The target was a class I SAM-dependent methyltransferase from Streptomyces.

Target sequence: MSLFESAAVDYARHRPGIPDEVVRLLAGVLEGIDRPVLLDLGAGTGQVPAALVPAMPRIARVDLVDADEGMLREAAARLPSLPSAGTIAFHTMPAEEFTTPHAGYRNRRRIIT

Starting minibinder sequence: RLLIDKRLKGRRIFIFPLDEDEEPDEEGRRRFLFIIISPDGRDIVIREVEAPDEDEAEAEADARAEAL

Backbone model:
């Protein structure tokens, strides 16, 4: 089973989530947008917010959703805080059970992963 | 490196390959990142998916964009 090849697993744990080119594209798309919200469905160990948050300091809130609590625990260890004093929240549940946008999502652009 | 930048029924779709310098998995599938922007620009959906090649990745992105 390819997921248990030891070298591949070790390398996957140390990789950043999103290429710099993608981060720059998203920053351009969000230019001038204040306080967007990042929703990471199937967040795993948080690779996506780890790549996006440092490049987009206006992100007001990150919600990470994953059914595997162990994955979210690793994500929490990786993601200490948002630069603009926003909120990072973790939700252990299947992605299809996560409710559509909270009140905090109203009137904001959403980055949904 | 950006593979696809296109529009579909008001949505904007971007597709990037992930881990280009890694070999495909045992099933020959590669990893891609989709970025899909809704017609009103309010939602930006980012998905990592596995597909055997760029054509199949694009087909999956189209289907997800139509569902958005």
């Amino acid at each position: 089973m390819s997921l248990f090849e030891s070298a591949a697993v070790d390398y996957a744990r140390h990789r950043p989530g999103i290429p710099d080119e993608v981060v720059r594209l998203l920053a351009g798309v969000l230019e001038g947008i204040d306080r967007p919200v990042l929703l990471d469905l199937g967040a795993g160990t948080g690779q996506v917010p780890a790549a996006l948050v440092p490049a987009m300091p206006r992100i007001a809130r990150v919600d990470l959703v994953d059914a595997d609590e162990g994955m979210l625990r690793e994500a929490a260890a990786r993601l200490p805080s948002l630069p603009s004093a926003g909120t990072i929240a973790f939700h252990t549940m299947p992605a299809e059970e996560f409710t559509t946008p909270h009140a905090g999502y109203r009137n904001r652009r959403r980055i949904i992963t | 490196r950006l593979l696809i930048d296109k529009r579909l029924k008001g949505r904007r779709i971007f597709i990037f390959p992930l881990d280009e310098d890694e070999e495909p998995d045992e099933e020959g599938r590669r990893r891609f990142l989709f970025i899909i922007i809704s017609p009103d620009g309010r939602d930006i959906v980012i998905r990592e998916v596995e597909a055997p090649d760029e054509d199949e990745a694009e087909a999956e992105a189209d289907a997800r964009a139509e569902a958005l």

No experimental measurements were used, and all structures and binding effects described here are computational predictions.

In round 1, the binder mutations Glu26→Arg and Ile44→Phe together appeared to hurt predicted binding. Loop position 26 had no stable contact with the target as either residue. Ile44, on the binder's fourth strand, had rested against target Leu30 and formed backbone hydrogen bonds with target Arg110 and Ile112. Phe44 kept these and also reached target Val29 and Ile111, while the pose shifted. The added contacts brought no gain, and neither mutation could be blamed individually. The starting sequence remained the working design.

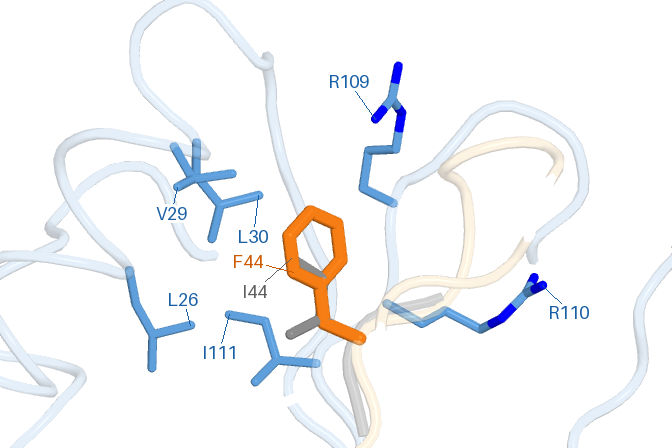
Binder Ile44→Phe near target Val29, Leu30 and Ile111, with the old side chain in gray, the new one in orange and target residues in blue. Each close-up shows one of several predicted models, with close polar atoms joined by dashes; some don't hold up in repeat predictions, and the text doesn't count them.

Round 2 evaluated Glu50→Gln, giving a binder predicted to be about as tight as the working design. Neither side chain at this fourth-strand position engaged the target consistently, which probably explains why removing the charge mattered little. Binder Arg47 lost its packing against target Thr113 at no evident cost. The mutation was not retained.

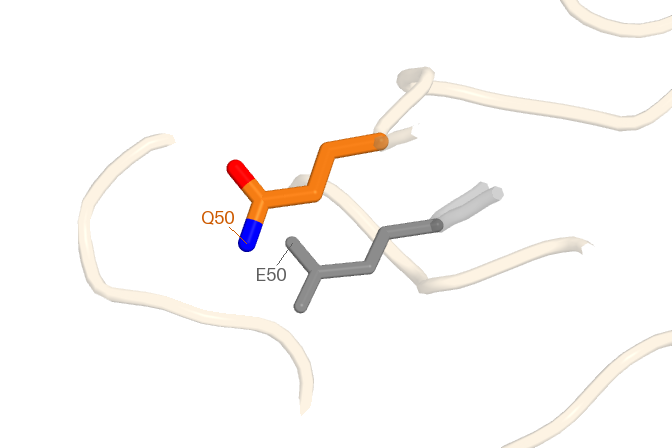
Binder Glu50→Gln, with no target residue close enough to be shown.

In round 3, Asp19→Ala was predicted to be neutral for binding and was not carried forward. This binder loop position lacked a lasting target contact before and after the change, so shortening the side chain removed no direct interaction.

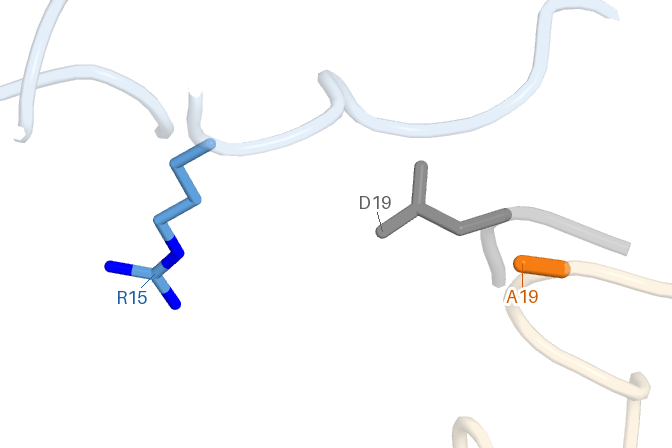
Binder Asp19→Ala, shown with target Arg15.

Arg42→Lys, in round 4, seemed not to matter for modelled binding, and the working design was unchanged. Arg42, in the loop preceding the binder's fourth strand, had formed a backbone hydrogen bond with target Arg110, whereas Lys42 bonded to the backbone of target Val37. The positive charge and a main-chain interaction were both preserved, although the partner differed.

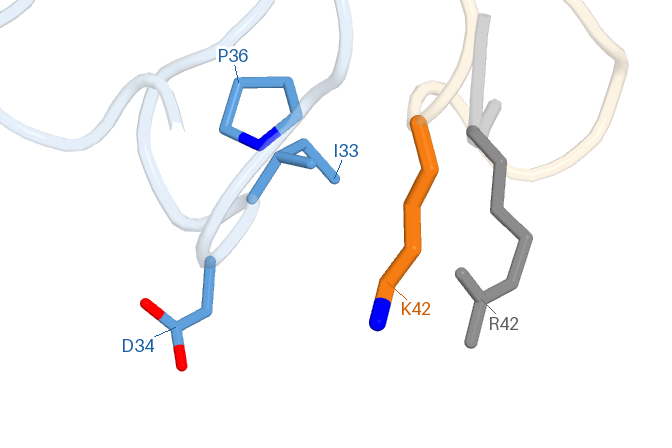
Binder Arg42→Lys near target Ile33, Asp34 and Pro36, with the old binder superimposed on the new pose.

Round 5 tested Ile44→Val, and the resulting binder was expected to hold the target about as tightly as the working design. The smaller side chain still met target Leu30 and added Leu38. The pose shifted, and its backbone partners changed from target Arg110 and Ile112 to Val37 and Leu39. This alternative strand pairing apparently offered no advantage, and Ile44 was kept.

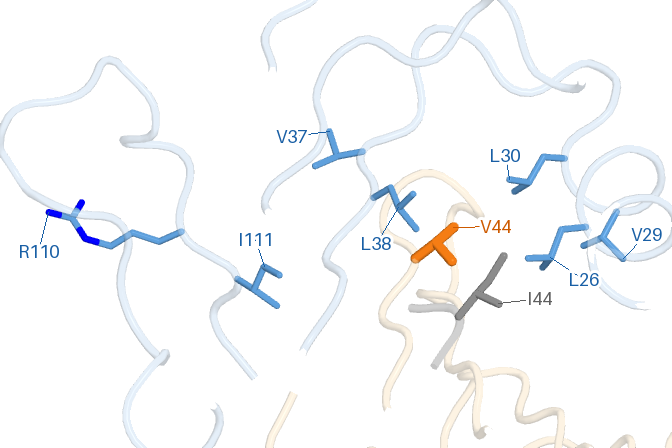
Binder Ile44→Val amid target Leu30, Val37, Leu38, Arg110 and Ile111.

In round 6, the combination of Phe16→Met and Ile44→Leu was computed to be neutral. Phe16, on the binder's second strand, had covered the target's helical residues Glu21, Val22 and Leu25, of which Met16 retained only Val22. In a shifted pose, Leu44 made the same contacts as Val44 had. Opposing effects of the two mutations could not be excluded, and neither was adopted.

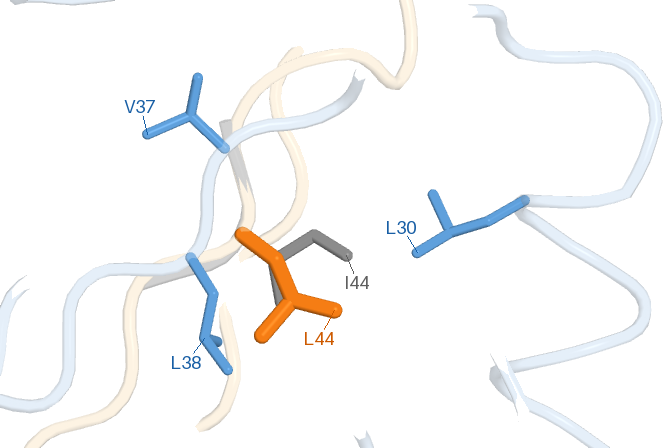
Binder Ile44→Leu beside target Leu30, Val37 and Leu38, with the old binder superimposed on the new pose.

Ile35→Val, in round 7, appeared to help predicted binding and entered the working design. Ile35, on the binder's third strand, had pressed against target Leu26, whereas Val35 only grazed Val22 and Leu26 in a shifted pose. The contacts alone did not explain the gain. One possibility was that removing a methylene group let the binder's sheet settle more comfortably against the target helix while keeping a hydrophobic, strand-favoring residue.

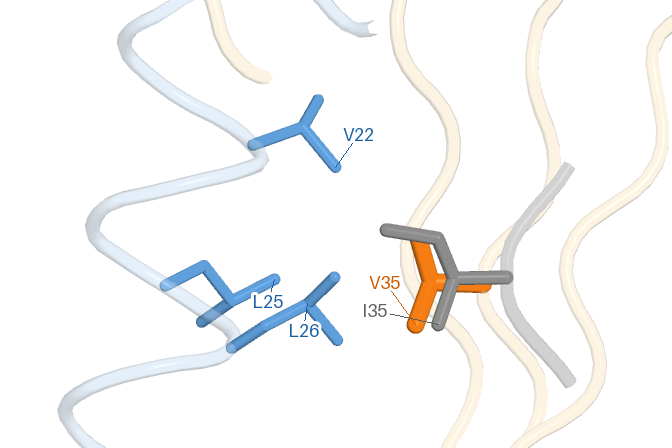
Binder Ile35→Val facing target Val22, Leu25 and Leu26.

Round 8 combined Arg42→Asp with Ile46→Gln, producing a binder predicted to be tighter than the working design. Asp42 kept the backbone hydrogen bond with target Arg110 and added a salt bridge to target Arg109, placing a complementary charge where there had been a like one. On the fourth strand, Gln46 preserved the backbone bond with target Ile112 and the contact with Thr113, but gave up the contact that Ile46 had made with Leu26.

Nearby, binder Val35 now settled against target Leu26, and binder Ile44 exchanged target Leu30 for Val29. Binder Ile37 lost target Val29, and binder Arg47 lost a hydrogen bond to the backbone of target Ile112. This round could not apportion the gain between the mutations, and both were carried forward.

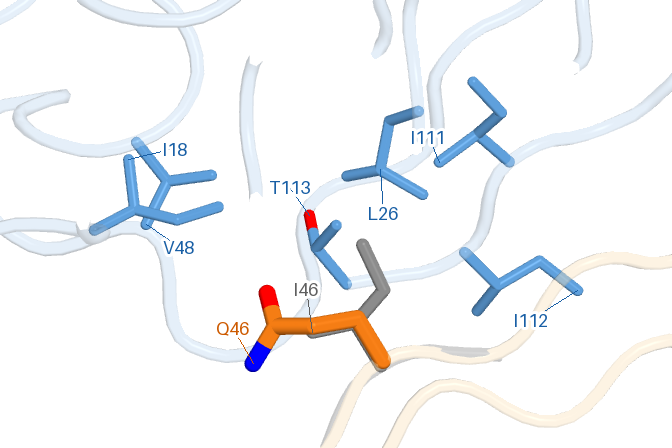
Binder Ile46→Gln among target Ile18, Leu26, Ile112 and Thr113.

In round 9, Leu2→Ile together with Gln46→Tyr was predicted to be detrimental, and both were discarded. The faint contact between binder loop residue 2 and target Glu21 disappeared. Tyr46 reached target Leu26, Val48 and Leu52 as well as Thr113, but lacked the backbone bond with Ile112, and binder Val35 lost target Leu26. The ring may have disturbed the strand pairing, although its effect was not separated from that of Ile2.

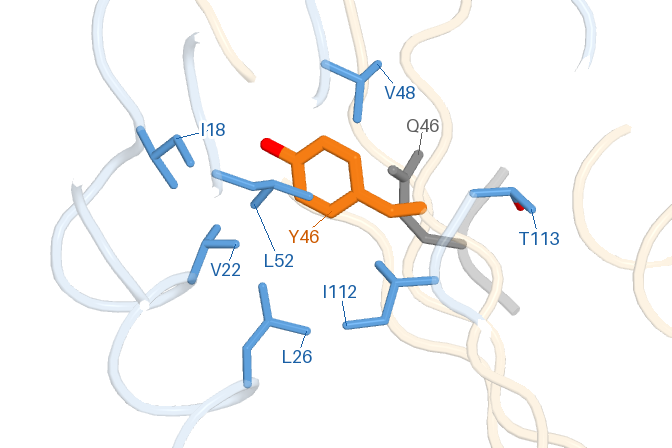
Binder Gln46→Tyr surrounded by target Leu26, Val48, Leu52, Ile112 and Thr113.

Gln46→Asp, in round 10, appeared to hurt modelled binding severely and was rejected. The binder took a different pose, in which residue 46 had left target Ile112 and Thr113 and formed backbone hydrogen bonds with Leu39 and Leu41. Its side chain lay against target Val48 and Asp40, bringing two negative charges close together. A short carboxylate was probably ill suited to the largely nonpolar original site and poorly accommodated in the new one.

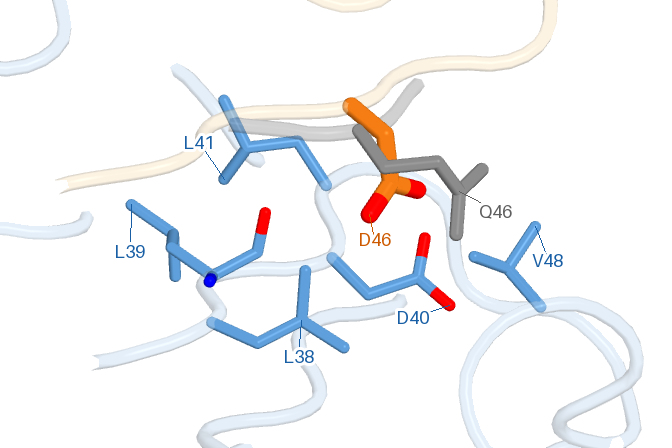
Binder Gln46→Asp near target Leu39, Asp40, Leu41 and Val48, with the old binder superimposed on the new pose.

Round 11 evaluated Gln46→Ser, yielding a binder predicted to be looser than the working design. Ser46 maintained the backbone bond with target Ile112 but no longer lay against Thr113. Binder Val35 again lost target Leu26, while binder Ile37 regained target Val29. Polarity alone was apparently insufficient, suggesting that the length of glutamine also mattered, and Gln46 stayed.

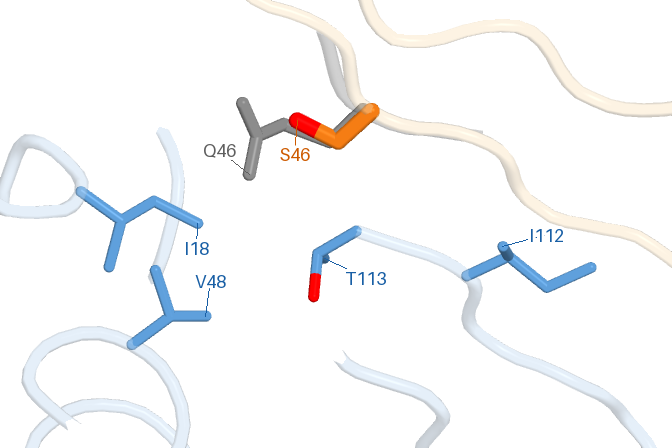
Binder Gln46→Ser beside target Ile112 and Thr113.

In round 12, Asp42→Asn was computed to be neutral for binding. The amide removed the salt bridge with target Arg109 while leaving the backbone bond with target Arg110 intact. The salt bridge therefore seemed dispensable, and the gain in round 8 more likely came from Gln46, from removal of the positive charge at binder position 42, or from both. Asp42 remained in the working design.

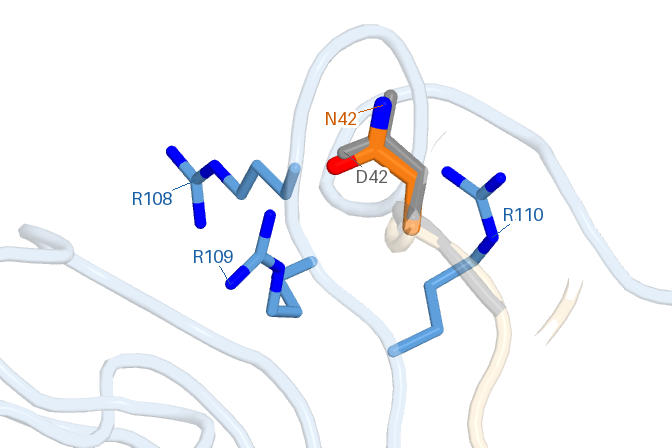
Binder Asp42→Asn alongside target Arg108, Arg109 and Arg110.

Leu33→Val, in round 13, seemed to help predicted binding and was incorporated into the working design. Leu33, on the binder's third strand, had been in contact with target Val22, and Val33 touched both Val22 and Pro19 in the preceding target loop. The shorter, β-branched side chain may have suited the strand and allowed a closer fit at the start of the target helix.

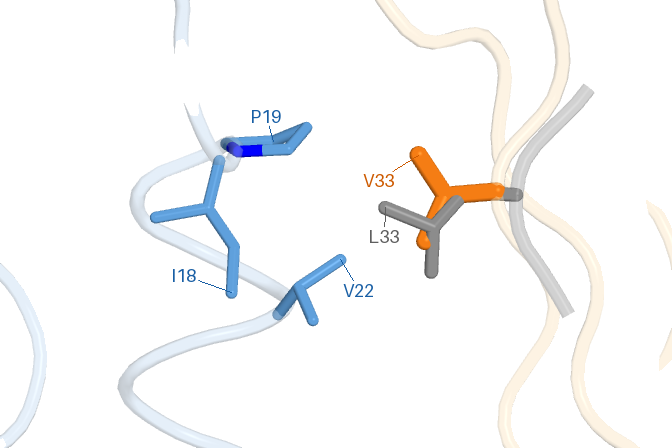
Binder Leu33→Val facing target Ile18, Pro19 and Val22.

Round 14 tested Pro17→Phe, and the resulting binder was expected to be far looser than the working design. Pro17, on the binder's second strand, had only brushed target Pro19, and Phe17 found no stable partner. At the same time, binder Val33 lost target Val22 and binder Val35 lost target Leu26. Because its direct contact was so slight, the proline probably acted by constraining the backbone and positioning neighboring residues. The mutation was dropped.

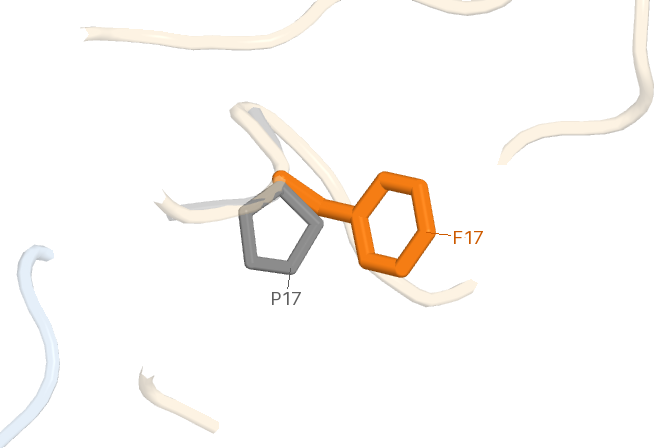
Binder Pro17→Phe, with the old binder superimposed on the new pose and no target residue close enough to be shown.

In round 15, Pro17→Thr combined with Glu48→Ile was predicted to be strongly detrimental, and neither was kept. Thr17 lost the light contact with target Pro19. On the fourth strand, Ile48 met target Pro16 where Glu48 had had no steady partner, and binder Ile37 regained target Val29. These additions did not account for the decline, which was consistent with a structural role for Pro17, although Ile48 might also have contributed.

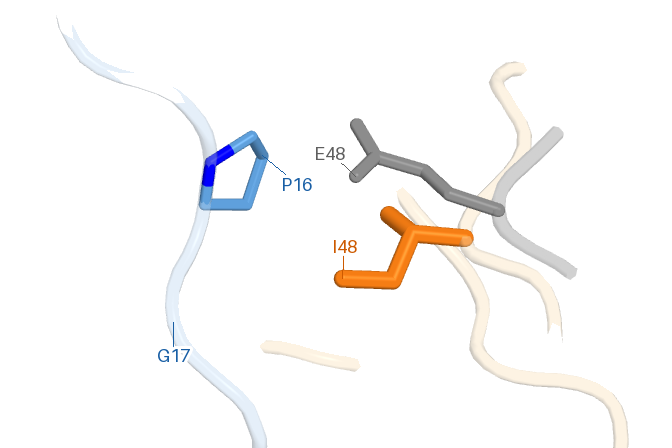
Binder Glu48→Ile next to target Pro16 and Gly17.

Gln46→Ile, in round 16, appeared to hurt modelled binding and was not adopted. This reversion kept the interactions with target Ile112 and Thr113 and restored contact with Leu26. Binder Val35 moved from target Leu26 to Val22, binder Val33 lost Val22, and binder Ile37 and Ile44 gained target Val29 and Leu26, respectively. The salt bridge from binder Asp42 to target Arg109 was also lost. The single change showed that glutamine was preferred in this background, perhaps because it reached Thr113 while leaving Val35 seated on Leu26, a contact also lost with tyrosine and serine.

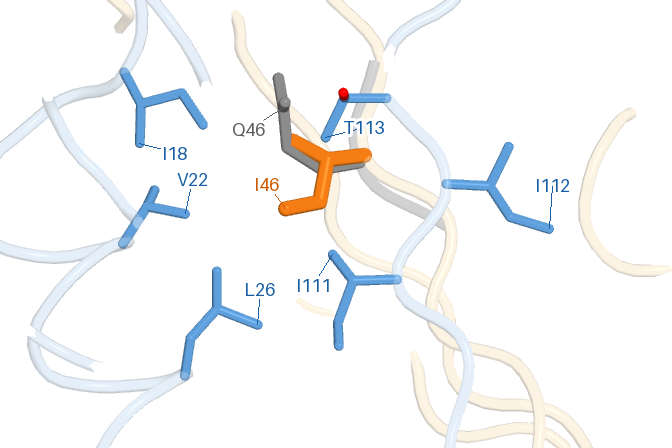
Binder Gln46→Ile among target Val22, Leu26, Ile112 and Thr113.

The best design overall was that of round 13, carrying Leu33→Val, Ile35→Val, Arg42→Asp and Ile46→Gln. It was predicted to bind far better than the starting design, and its interface was modelled with confidence.

Final minibinder sequence: RLLIDKRLKGRRIFIFPLDEDEEPDEEGRRRFVFVIISPDGDDIVQREVEAPDEDEAEAEADARAEAL

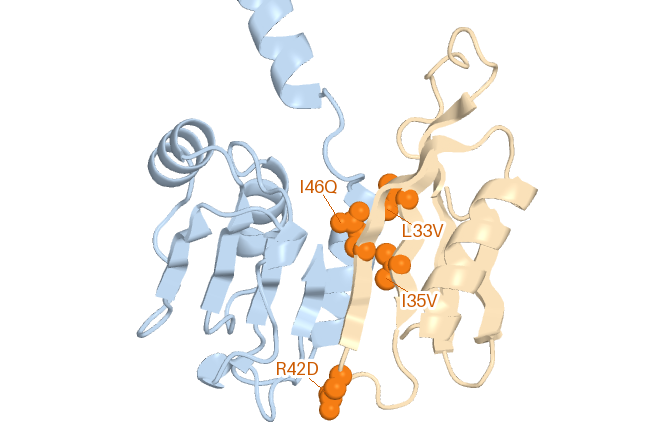
The complete final complex, with the target in pale blue, the binder in pale orange and the side chains that differ from the start as orange spheres.

Taken together, the predictions favored a binder that paired a strand with the target's C-terminal segment and laid a hydrophobic sheet against the helix spanning target Glu21 to Val29. Binder residues 42, 44 and 46 supplied backbone hydrogen bonds to target Arg110 and Ile112, supported by binder Gly41 and Arg47 bonding to target Arg109 and Thr113. Binder Asp43 formed a salt bridge with target Arg110 but was never varied. Binder Phe14, Phe16 and Leu18 covered target Pro19, Glu21, Val22 and Leu25, while binder Arg1 hydrogen-bonded to target Glu21.

Compact valines were favored at binder positions 33 and 35, facing target Pro19, Val22, Leu25 and Leu26. Position 46 was best served by the long, uncharged, polar side chain of glutamine. Position 42 accepted aspartate or asparagine, and position 44 tolerated aliphatic residues, although valine and leucine altered the strand pairing. The predictions argued against replacing binder Pro17, against aspartate, serine, isoleucine and possibly tyrosine at position 46, and against adding hydrophobic bulk merely to make more contacts.